Nanobody design against an Enterococcus polymorphic toxin type 50 domain-containing protein

This site poses a problem of mixed chemistry. On the target, a polymorphic toxin type 50 domain-containing protein from Enterococcus, charged and polar residues lie among nonpolar ones across helices, strands and loops. A binder has to displace water from this surface while compensating any polar groups it buries.

The target sequence is: MKDFRYDNKYDNIRSKINAEKFNRHIRGTKEYEAYLARGTRTGQAPSYLTISAKKAQQLISENVKDFNIAKQRIDFGSNIGYYVDQKTGKTQATTVGVVHVSKTGIHIVPTRPRGG

The starting binder, a nanobody of 124 residues, is: QVQLVETGGGLVQPGGSLRLSCTASGFTFEDYGMNWVRQAPGKGLEWLSLIFGGGGAISYADSVKGRFTISRDNAKNTLYLQMNSLQPDDTAVYFCARKGGAYSPNILRLLDHWGQGTQVTVSS

Modelled complex:
């Protein structure tokens, strides 16, 4: 069995992608569709990723220094997906995400691009 | 001067199809989520569908899912609603509306500019 990017001397669960939370931001998955359905009742839609879980795990390993920080905004330097502005619905490609760490794992939510 | 003008309404037989258009002016159309809403005779407003500015995030009310398709052409500043398998309860005035708010338990409160509406009548 193989753990990708296994370089943590602390909590391995906090460094691993939580599949359900990741999939909520992947268009076409049942998790995304459920998340979208709940949000549209209140006028919201999720930002979405265009990278694989494997690529997301790689980016986390390369850019996250402290897995005890629950939320941190990181510019990954390459396109990760699309930010959706909740007020207007404007959709923009982005290299920037918020990394969320919980007791069940980690995931990335695309956020407002730099300068935007 | 935000303007939204709906066209394409009319009389159609049950089972028929109709395509509505909404032409937008006075704002950067591609930056805004757009909605279709209808009001049946003697009824309140019913939200039908939302399409976000990039065209990728789309949502439908359960009452029209599978029969109606929202789309947009950002180059023409035009929003569309393709309506198939129309039935008498689809009879209503149909409005397009621009999203201008982030969150509400009632999505209709997030719609800051509305067209005047176009009448769709489905009768045998």
């Amino acid at each position: 069995m193989k753990d990708f990017r296994y370089d943590n001397k602390y909590d391995n669960i906090r460094s691993k992608i939580n599949a359900e939370k990741f999939n909520r931001h992947i268009r076409g998955t049942k998790e995304y569709e459920a998340y979208l359905a709940r949000g549209t009742r209140t006028g919201q839609a999720p930002s979405y990723l265009t990278i694989s879980a494997k690529k997301a795990q790689q980016l986390i390993s390369e850019n996250v220094k402290d897995f005890n920080i629950a939320k941190q905004r990181i510019d990954f330097g390459s396109n990760i997906g699309y930010y959706v502005d909740q007020k207007t619905g404007k959709t923009q490609a982005t290299t920037v995400g918020v990394v969320h760490v919980s007791k069940t794992g980690i995931h990335i939510v695309p956020t407002r691009p730099r300068g935007g | 001067q935000v303007q939204l003008v709906e066209t394409g309404g009319g009389l159609v037989q049950p089972g028929g199809s109709l395509r509505l258009s909404c032409t937008a002016s006075g704002f950067t159309f591609e930056d805004y989520g757009m909605n279709w809403v209808r009001q049946a005779p003697g009824k309140g407003l019913e939200w039908l569908s939302l399409i976000f500015g990039g065209g990728g995030a789309i949502s439908y009310a359960d009452s029209v899912k599978g029969r109606f398709t929202i789309s947009r052409d950002n180059a023409k500043n035009t929003l569309y609603l393709q309506m198939n398998s129309l039935q008498p309860d689809d009879t209503a005035v149909y409005f397009c509306a621009r999203k201008g708010g982030a969150y509400s338990p009632n999505i209709l409160r997030l719609l800051d500019h509305w067209g005047q509406g176009t009448q769709v009548t489905v009768s045998s």

Residues are numbered sequentially along each chain, without an antibody numbering scheme, and CDR1 to CDR3 are the binder's variable loops. Each round makes replacements in the parent sequence, the best design so far. All structures and binding effects are computed rather than measured, and may be mistaken.

In round 1, our model estimates that Phe52→Gly, in CDR2, greatly diminishes binding. The parent's phenyl ring rests against target Gln44, Ala45, Val84 and Gly89, bridging separate stretches of the chain. Glycine removes that bridge and makes the loop more flexible, either of which could explain the loss. The variant has no reliable bound structure, and Phe52 stays.

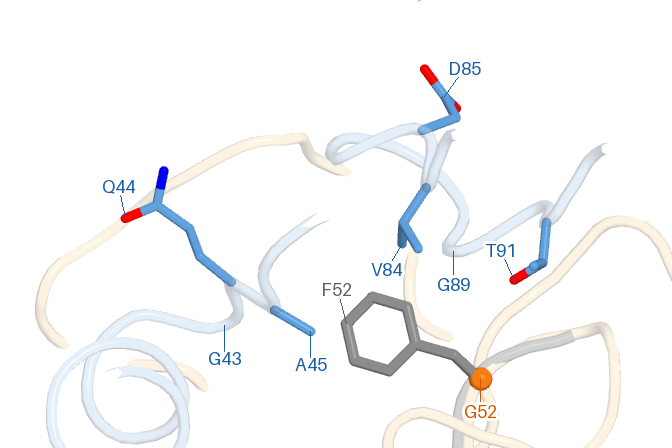
Phe52→Gly is overlaid on the parent's pose, with the old side chain gray, the new residue orange and target residues, including Gln44, Ala45 and Val84, blue. The close-ups each come from a single predicted structure, whose polar contacts are dashed; the text counts only contacts that most of the models share.

In round 2, predicted affinity for the Phe52→Val variant goes down sharply. Valine is hydrophobic but short and branched, and probably cannot span the distance from target Ala45 to Val84 as the ring does. Its own contacts are unresolved, and the parent sequence stands.

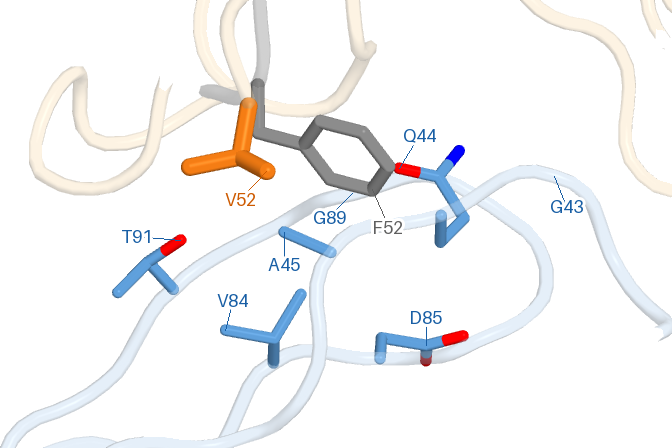
Phe52→Val is shown with target Gln44, Ala45, Val84 and Gly89.

Following Phe52→Trp + Ala57→Leu in round 3, both in CDR2, the binder is expected to bind more tightly. Tryptophan keeps the phenylalanine's partners with a larger ring system. Where Ala57 only grazes target Tyr32 and Ala45, leucine lies against target Arg27, Tyr32 and Tyr48. Elsewhere, binder Trp47 meets target Thr40, and binder Ile107 gains a backbone hydrogen bond with target Arg41. Greater burial plausibly helps, though neither replacement can be credited alone. Both are carried forward.

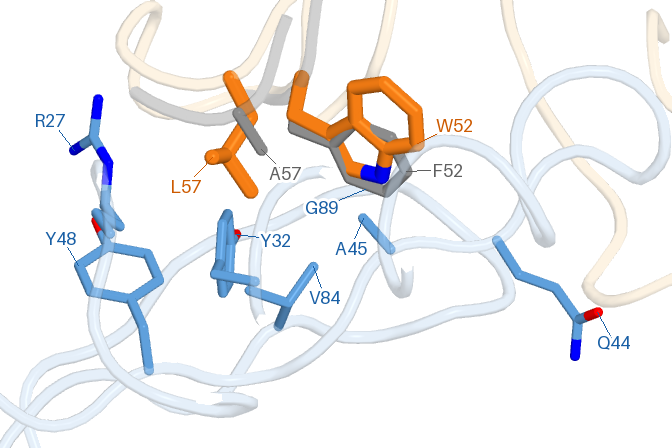
Phe52→Trp + Ala57→Leu is shown with target Arg27, Tyr32, Gln44, Ala45, Tyr48 and Val84.

With Trp52→Met + Gly53→Arg present in round 4, the binder's modelled hold loosens greatly. In the parent's CDR2, Trp52 supplies a broad, flat surface, and the Gly53 backbone hydrogen-bonds to that of target Gly89. The variant cannot be placed with confidence. Flexible methionine may substitute poorly for the ring, or arginine may crowd the backbone pairing. Neither is kept.

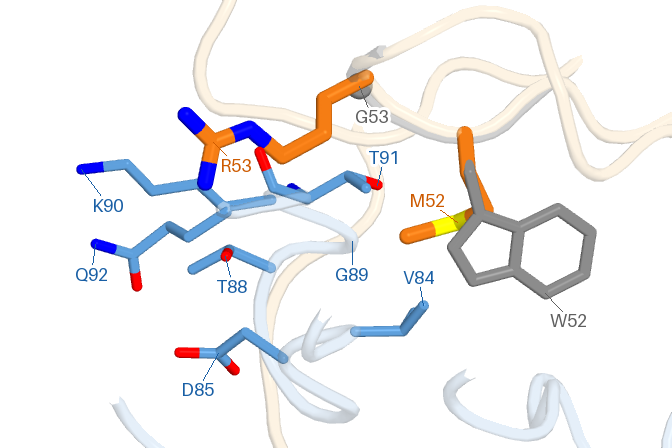
Trp52→Met + Gly53→Arg is overlaid on the parent's pose near target Val84, Thr88, Gly89 and Lys90.

In round 5, the binder bearing Leu57→Asp is predicted to engage the target far less tightly than the parent. Target Arg27 might seem to invite a salt bridge, but no dependable pose emerges. Leucine also contacts target Tyr32 and Tyr48, and stripping water from a carboxylate beside those rings is probably costly. Leu57 stays.

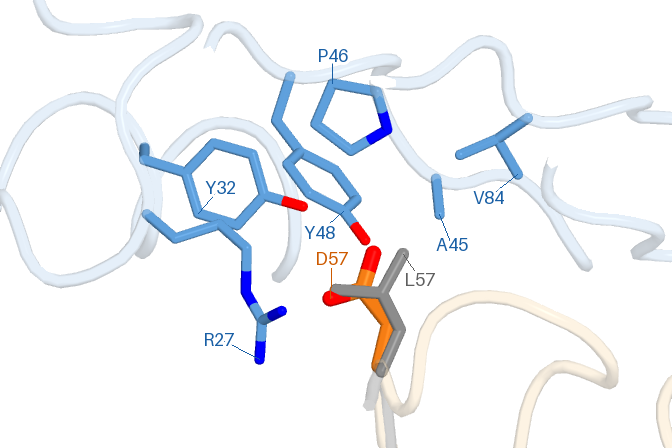
Leu57→Asp is overlaid on the parent's pose beside target Arg27, Tyr32 and Tyr48.

With Gly101→Ala + Pro105→Thr, both in CDR3, the round 6 binder appears in the model to bind much less tightly. The parent's Gly101 makes a backbone hydrogen bond with target Lys87, while Pro105 only brushes target Arg41 and Thr42. The new contacts are uncertain, but glycine and proline both shape loops, so losing either could misalign CDR3. The pair is dropped.

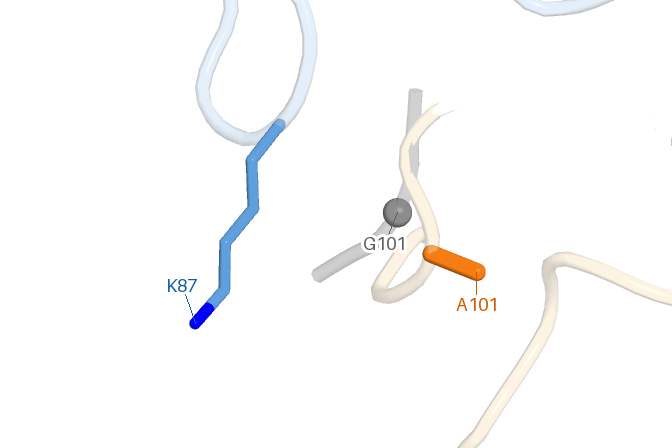
Gly101→Ala is shown beside target Lys87.

In round 7, our model estimates that Gly101→Ile + Tyr103→Arg severely weakens binding. Branched isoleucine may disturb the CDR3 backbone bond to target Lys87. Arginine puts a positive charge where the tyrosine ring lies on target Thr42 and Gln44, in an already basic site. With no trustworthy structure, either explanation remains open, and the parent sequence is retained.

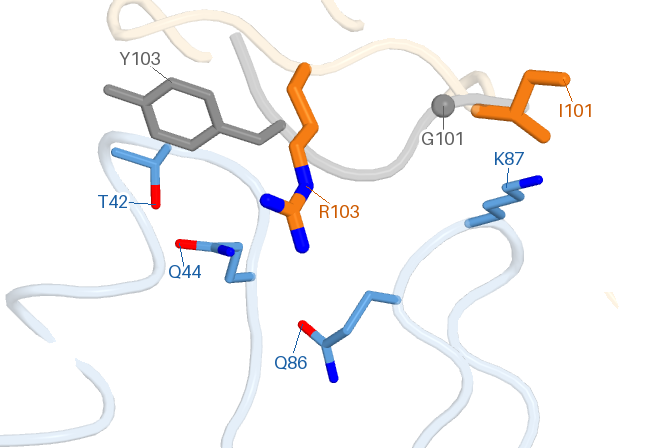
Gly101→Ile + Tyr103→Arg is shown with target Thr42, Gln44, Gln86 and Lys87.

In round 8, predicted affinity for the Gly54→Arg + Gly100→Lys variant falls steeply. These glycines, in CDR2 and CDR3, make only glancing contact with target Thr91 and Lys87, respectively. The variant finds no convincing pose, perhaps because long cationic side chains are repelled by target Lys87 and Lys90, or because the loops need glycine's freedom. Both glycines stay.

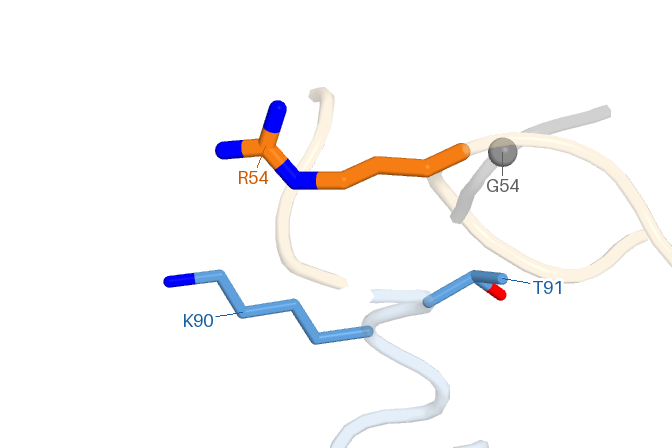
Gly54→Arg is overlaid on the parent's pose near target Lys90 and Thr91.

Following Gly54→Pro + Ala102→Gly in round 9, the binder is expected to bind far less tightly. Proline restricts the CDR2 backbone near target Thr91, while glycine removes the CDR3 methyl group that sits against target Gln86 and Lys87. Either could be responsible, and the new geometry is undetermined. The parent sequence is unchanged.

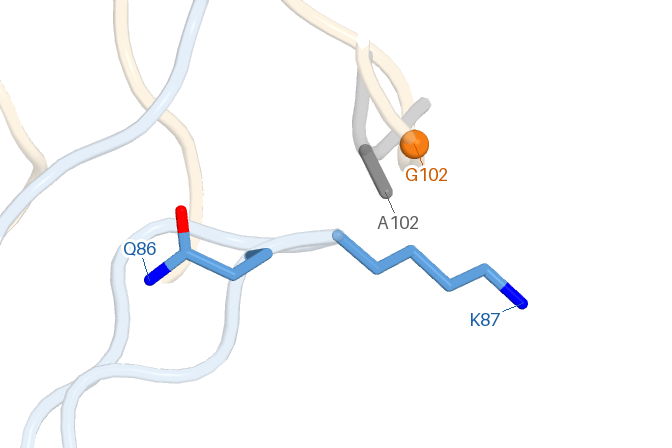
Ala102→Gly is shown with target Gln86 and Lys87.

With Glu30→Asp + Ser104→Ala present in round 10, the computed hold on the target tightens. In CDR1, Glu30 has no steady partner, whereas aspartate just reaches target Lys90. In CDR3, Ser104 by now only skims target Arg41 and Thr42, and alanine restores the starting design's backbone hydrogen bond to Thr42. Meanwhile, binder Asp31 and Gly33 lose backbone bonds to target Lys90 and Thr88, respectively, and binder Tyr32 loses its packing against Thr88. This trade does not clearly explain the gain. Both replacements enter the parent sequence.

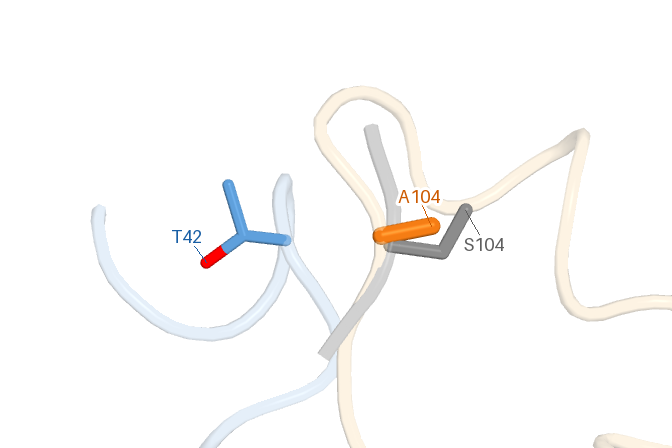
Ser104→Ala is shown beside target Thr42.

In round 11, the binder bearing Gly53→Asn + Ile107→Trp is modelled as engaging the target much less tightly than the parent. Binder Gly53 now pairs with the backbone of target Thr88, while Ile107, in CDR3, leans on target Thr40 and bonds to the Arg41 backbone. Larger side chains may obstruct these close approaches, though the variant's placement is unreliable. Neither is adopted.

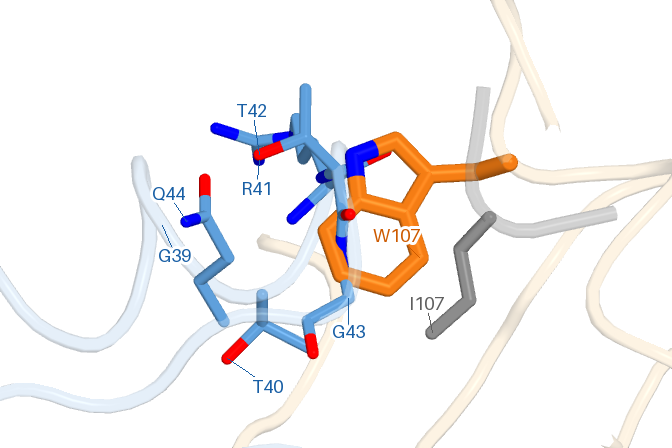
Ile107→Trp is overlaid on the parent's pose near target Thr40, Arg41 and Thr42.

With Trp52→Val + Asn106→Glu, the round 12 binder appears far weaker in the prediction. Valine gives up the ring covering target Gly43, Gln44, Ala45 and Gly89. Asn106, in CDR3, lightly touches target Arg41, but there is no credible pose to show glutamate pairing with it. Round 2 makes valine the likelier cause, without clearing glutamate. The parent sequence stands.

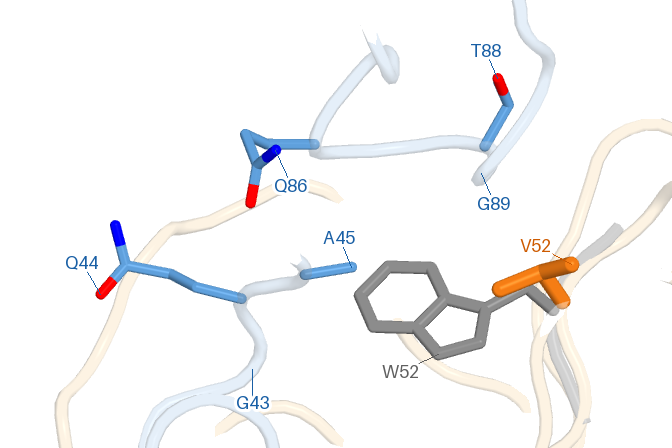
Trp52→Val is overlaid on the parent's pose with target Gly43, Gln44, Ala45 and Gly89.

In round 13, our model estimates that Gly56→Val + Leu57→Ile, in CDR2, boosts binding. Valine preserves the backbone hydrogen bond to target Arg27 and adds contact with target Thr91. Leu57 by this stage rests on target Val84, and isoleucine also reaches Leu36 and Ala45, suggesting a better fit to this nonpolar patch. Binder Asp30 gains a salt bridge to target Lys90, and binder Lys99 a hydrogen bond to the target Lys87 backbone, while binder Leu50 leaves target Thr40. The pair is carried forward, with credit shared.

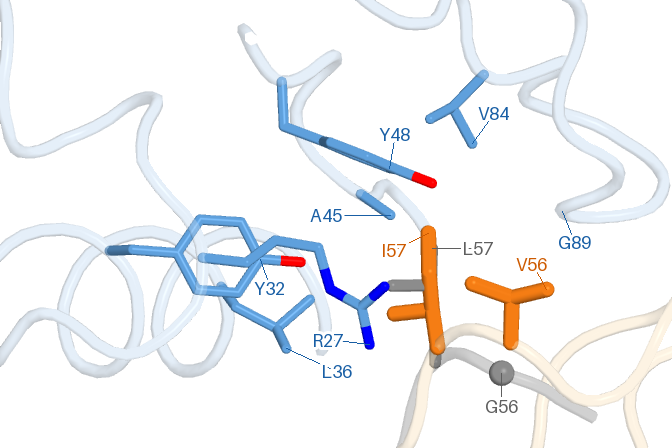
Gly56→Val + Leu57→Ile is shown with target Arg27, Leu36, Ala45 and Val84.

In round 14, predicted affinity for the Asp30→Asn variant stays about the same. The neutral amide reduces the salt bridge with target Lys90 to a marginal contact. That bridge seems to add little, possibly because neighboring binder Asp31 can pair with the same lysine. The parent keeps Asp30.

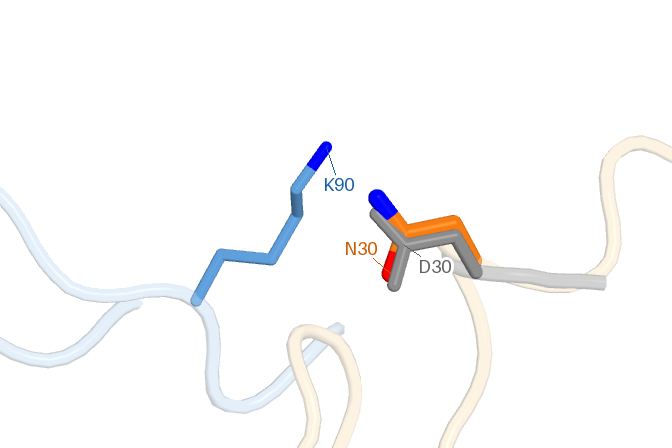
Asp30→Asn is shown beside target Lys90.

Following Ile58→Trp in round 15, the binder is expected to bind more tightly. This CDR2 isoleucine only grazes target Leu36, and tryptophan makes similarly light contact with Leu36 and Arg27, so direct contacts explain little. The effect may be indirect, since binder Trp52 gains packing against target Leu36 while giving up Gly43. Trp58 joins the parent sequence.

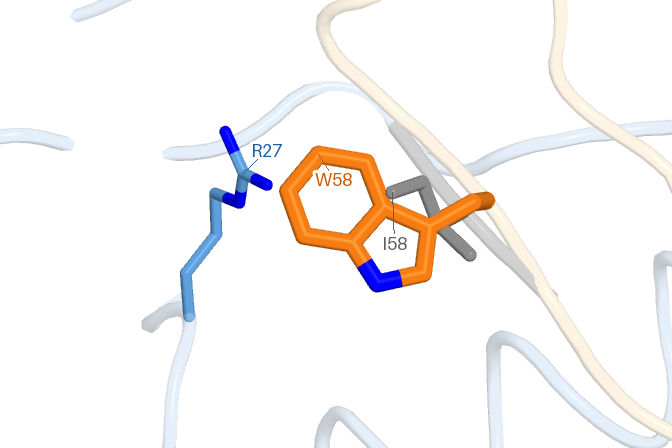
Ile58→Trp is shown beside target Arg27.

With Gly54→Asn + Ala104→Leu present in round 16, the predicted hold loosens greatly. Binder Gly54 sits just within reach of target Lys90, and Ala104 bonds to the backbone of target Thr42. Asparagine could alter the CDR2 turn, or leucine could crowd the CDR3 hydrogen bond, but the variant has no well-defined pose. Neither is kept.

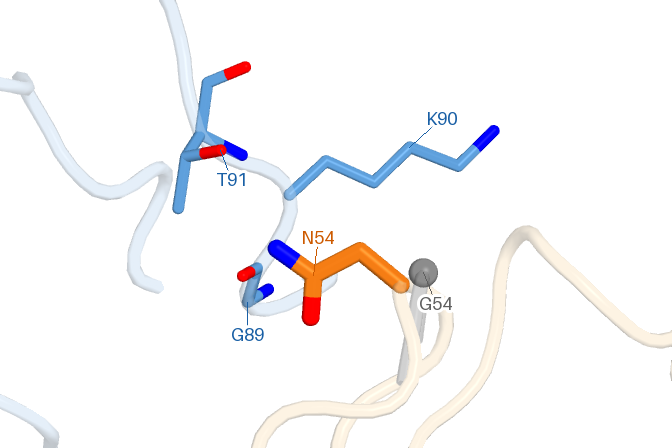
Gly54→Asn is overlaid on the parent's pose near target Gly89, Lys90 and Thr91.

The best design overall comes from round 15 and carries Glu30→Asp + Phe52→Trp + Gly56→Val + Ala57→Ile + Ile58→Trp + Ser104→Ala. It is predicted to bind far better than the starting nanobody, with a confidently modelled interface.

Its sequence is: QVQLVETGGGLVQPGGSLRLSCTASGFTFDDYGMNWVRQAPGKGLEWLSLIWGGGVIWSYADSVKGRFTISRDNAKNTLYLQMNSLQPDDTAVYFCARKGGAYAPNILRLLDHWGQGTQVTVSS

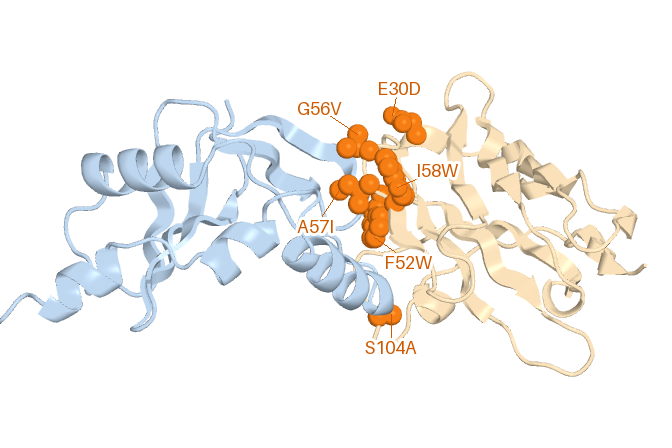
The whole final complex shows the target in pale blue, the binder in pale orange and side chains that differ from the start as orange spheres.

The predictions favor a nonpolar CDR2 center surrounded by backbone hydrogen bonds. Binder position 52 wants a large aromatic, with tryptophan covering target Leu36, Thr40, Gln44, Ala45 and Gly89. Position 57 suits a branched hydrophobic side chain against target Leu36, Ala45 and Val84, flanked by binder Val56 and Trp58. Binder Gly53, Ala104 and Ile107 pair with the target backbone at Thr88, Thr42 and Arg41, respectively, and binder Lys99 bonds to it at Gly43 and Gln86. Binder Ala102 and Tyr103 add packing along the target's loops, while the charge at position 30 appears dispensable.

The predictions argue against small side chains at binder position 52 and aspartate at 57. More tentatively, since these changes come only in pairs, they favor keeping binder glycines 53, 54, 100 and 101, and avoiding both extra positive charge in the loops and added bulk at 104 and 107.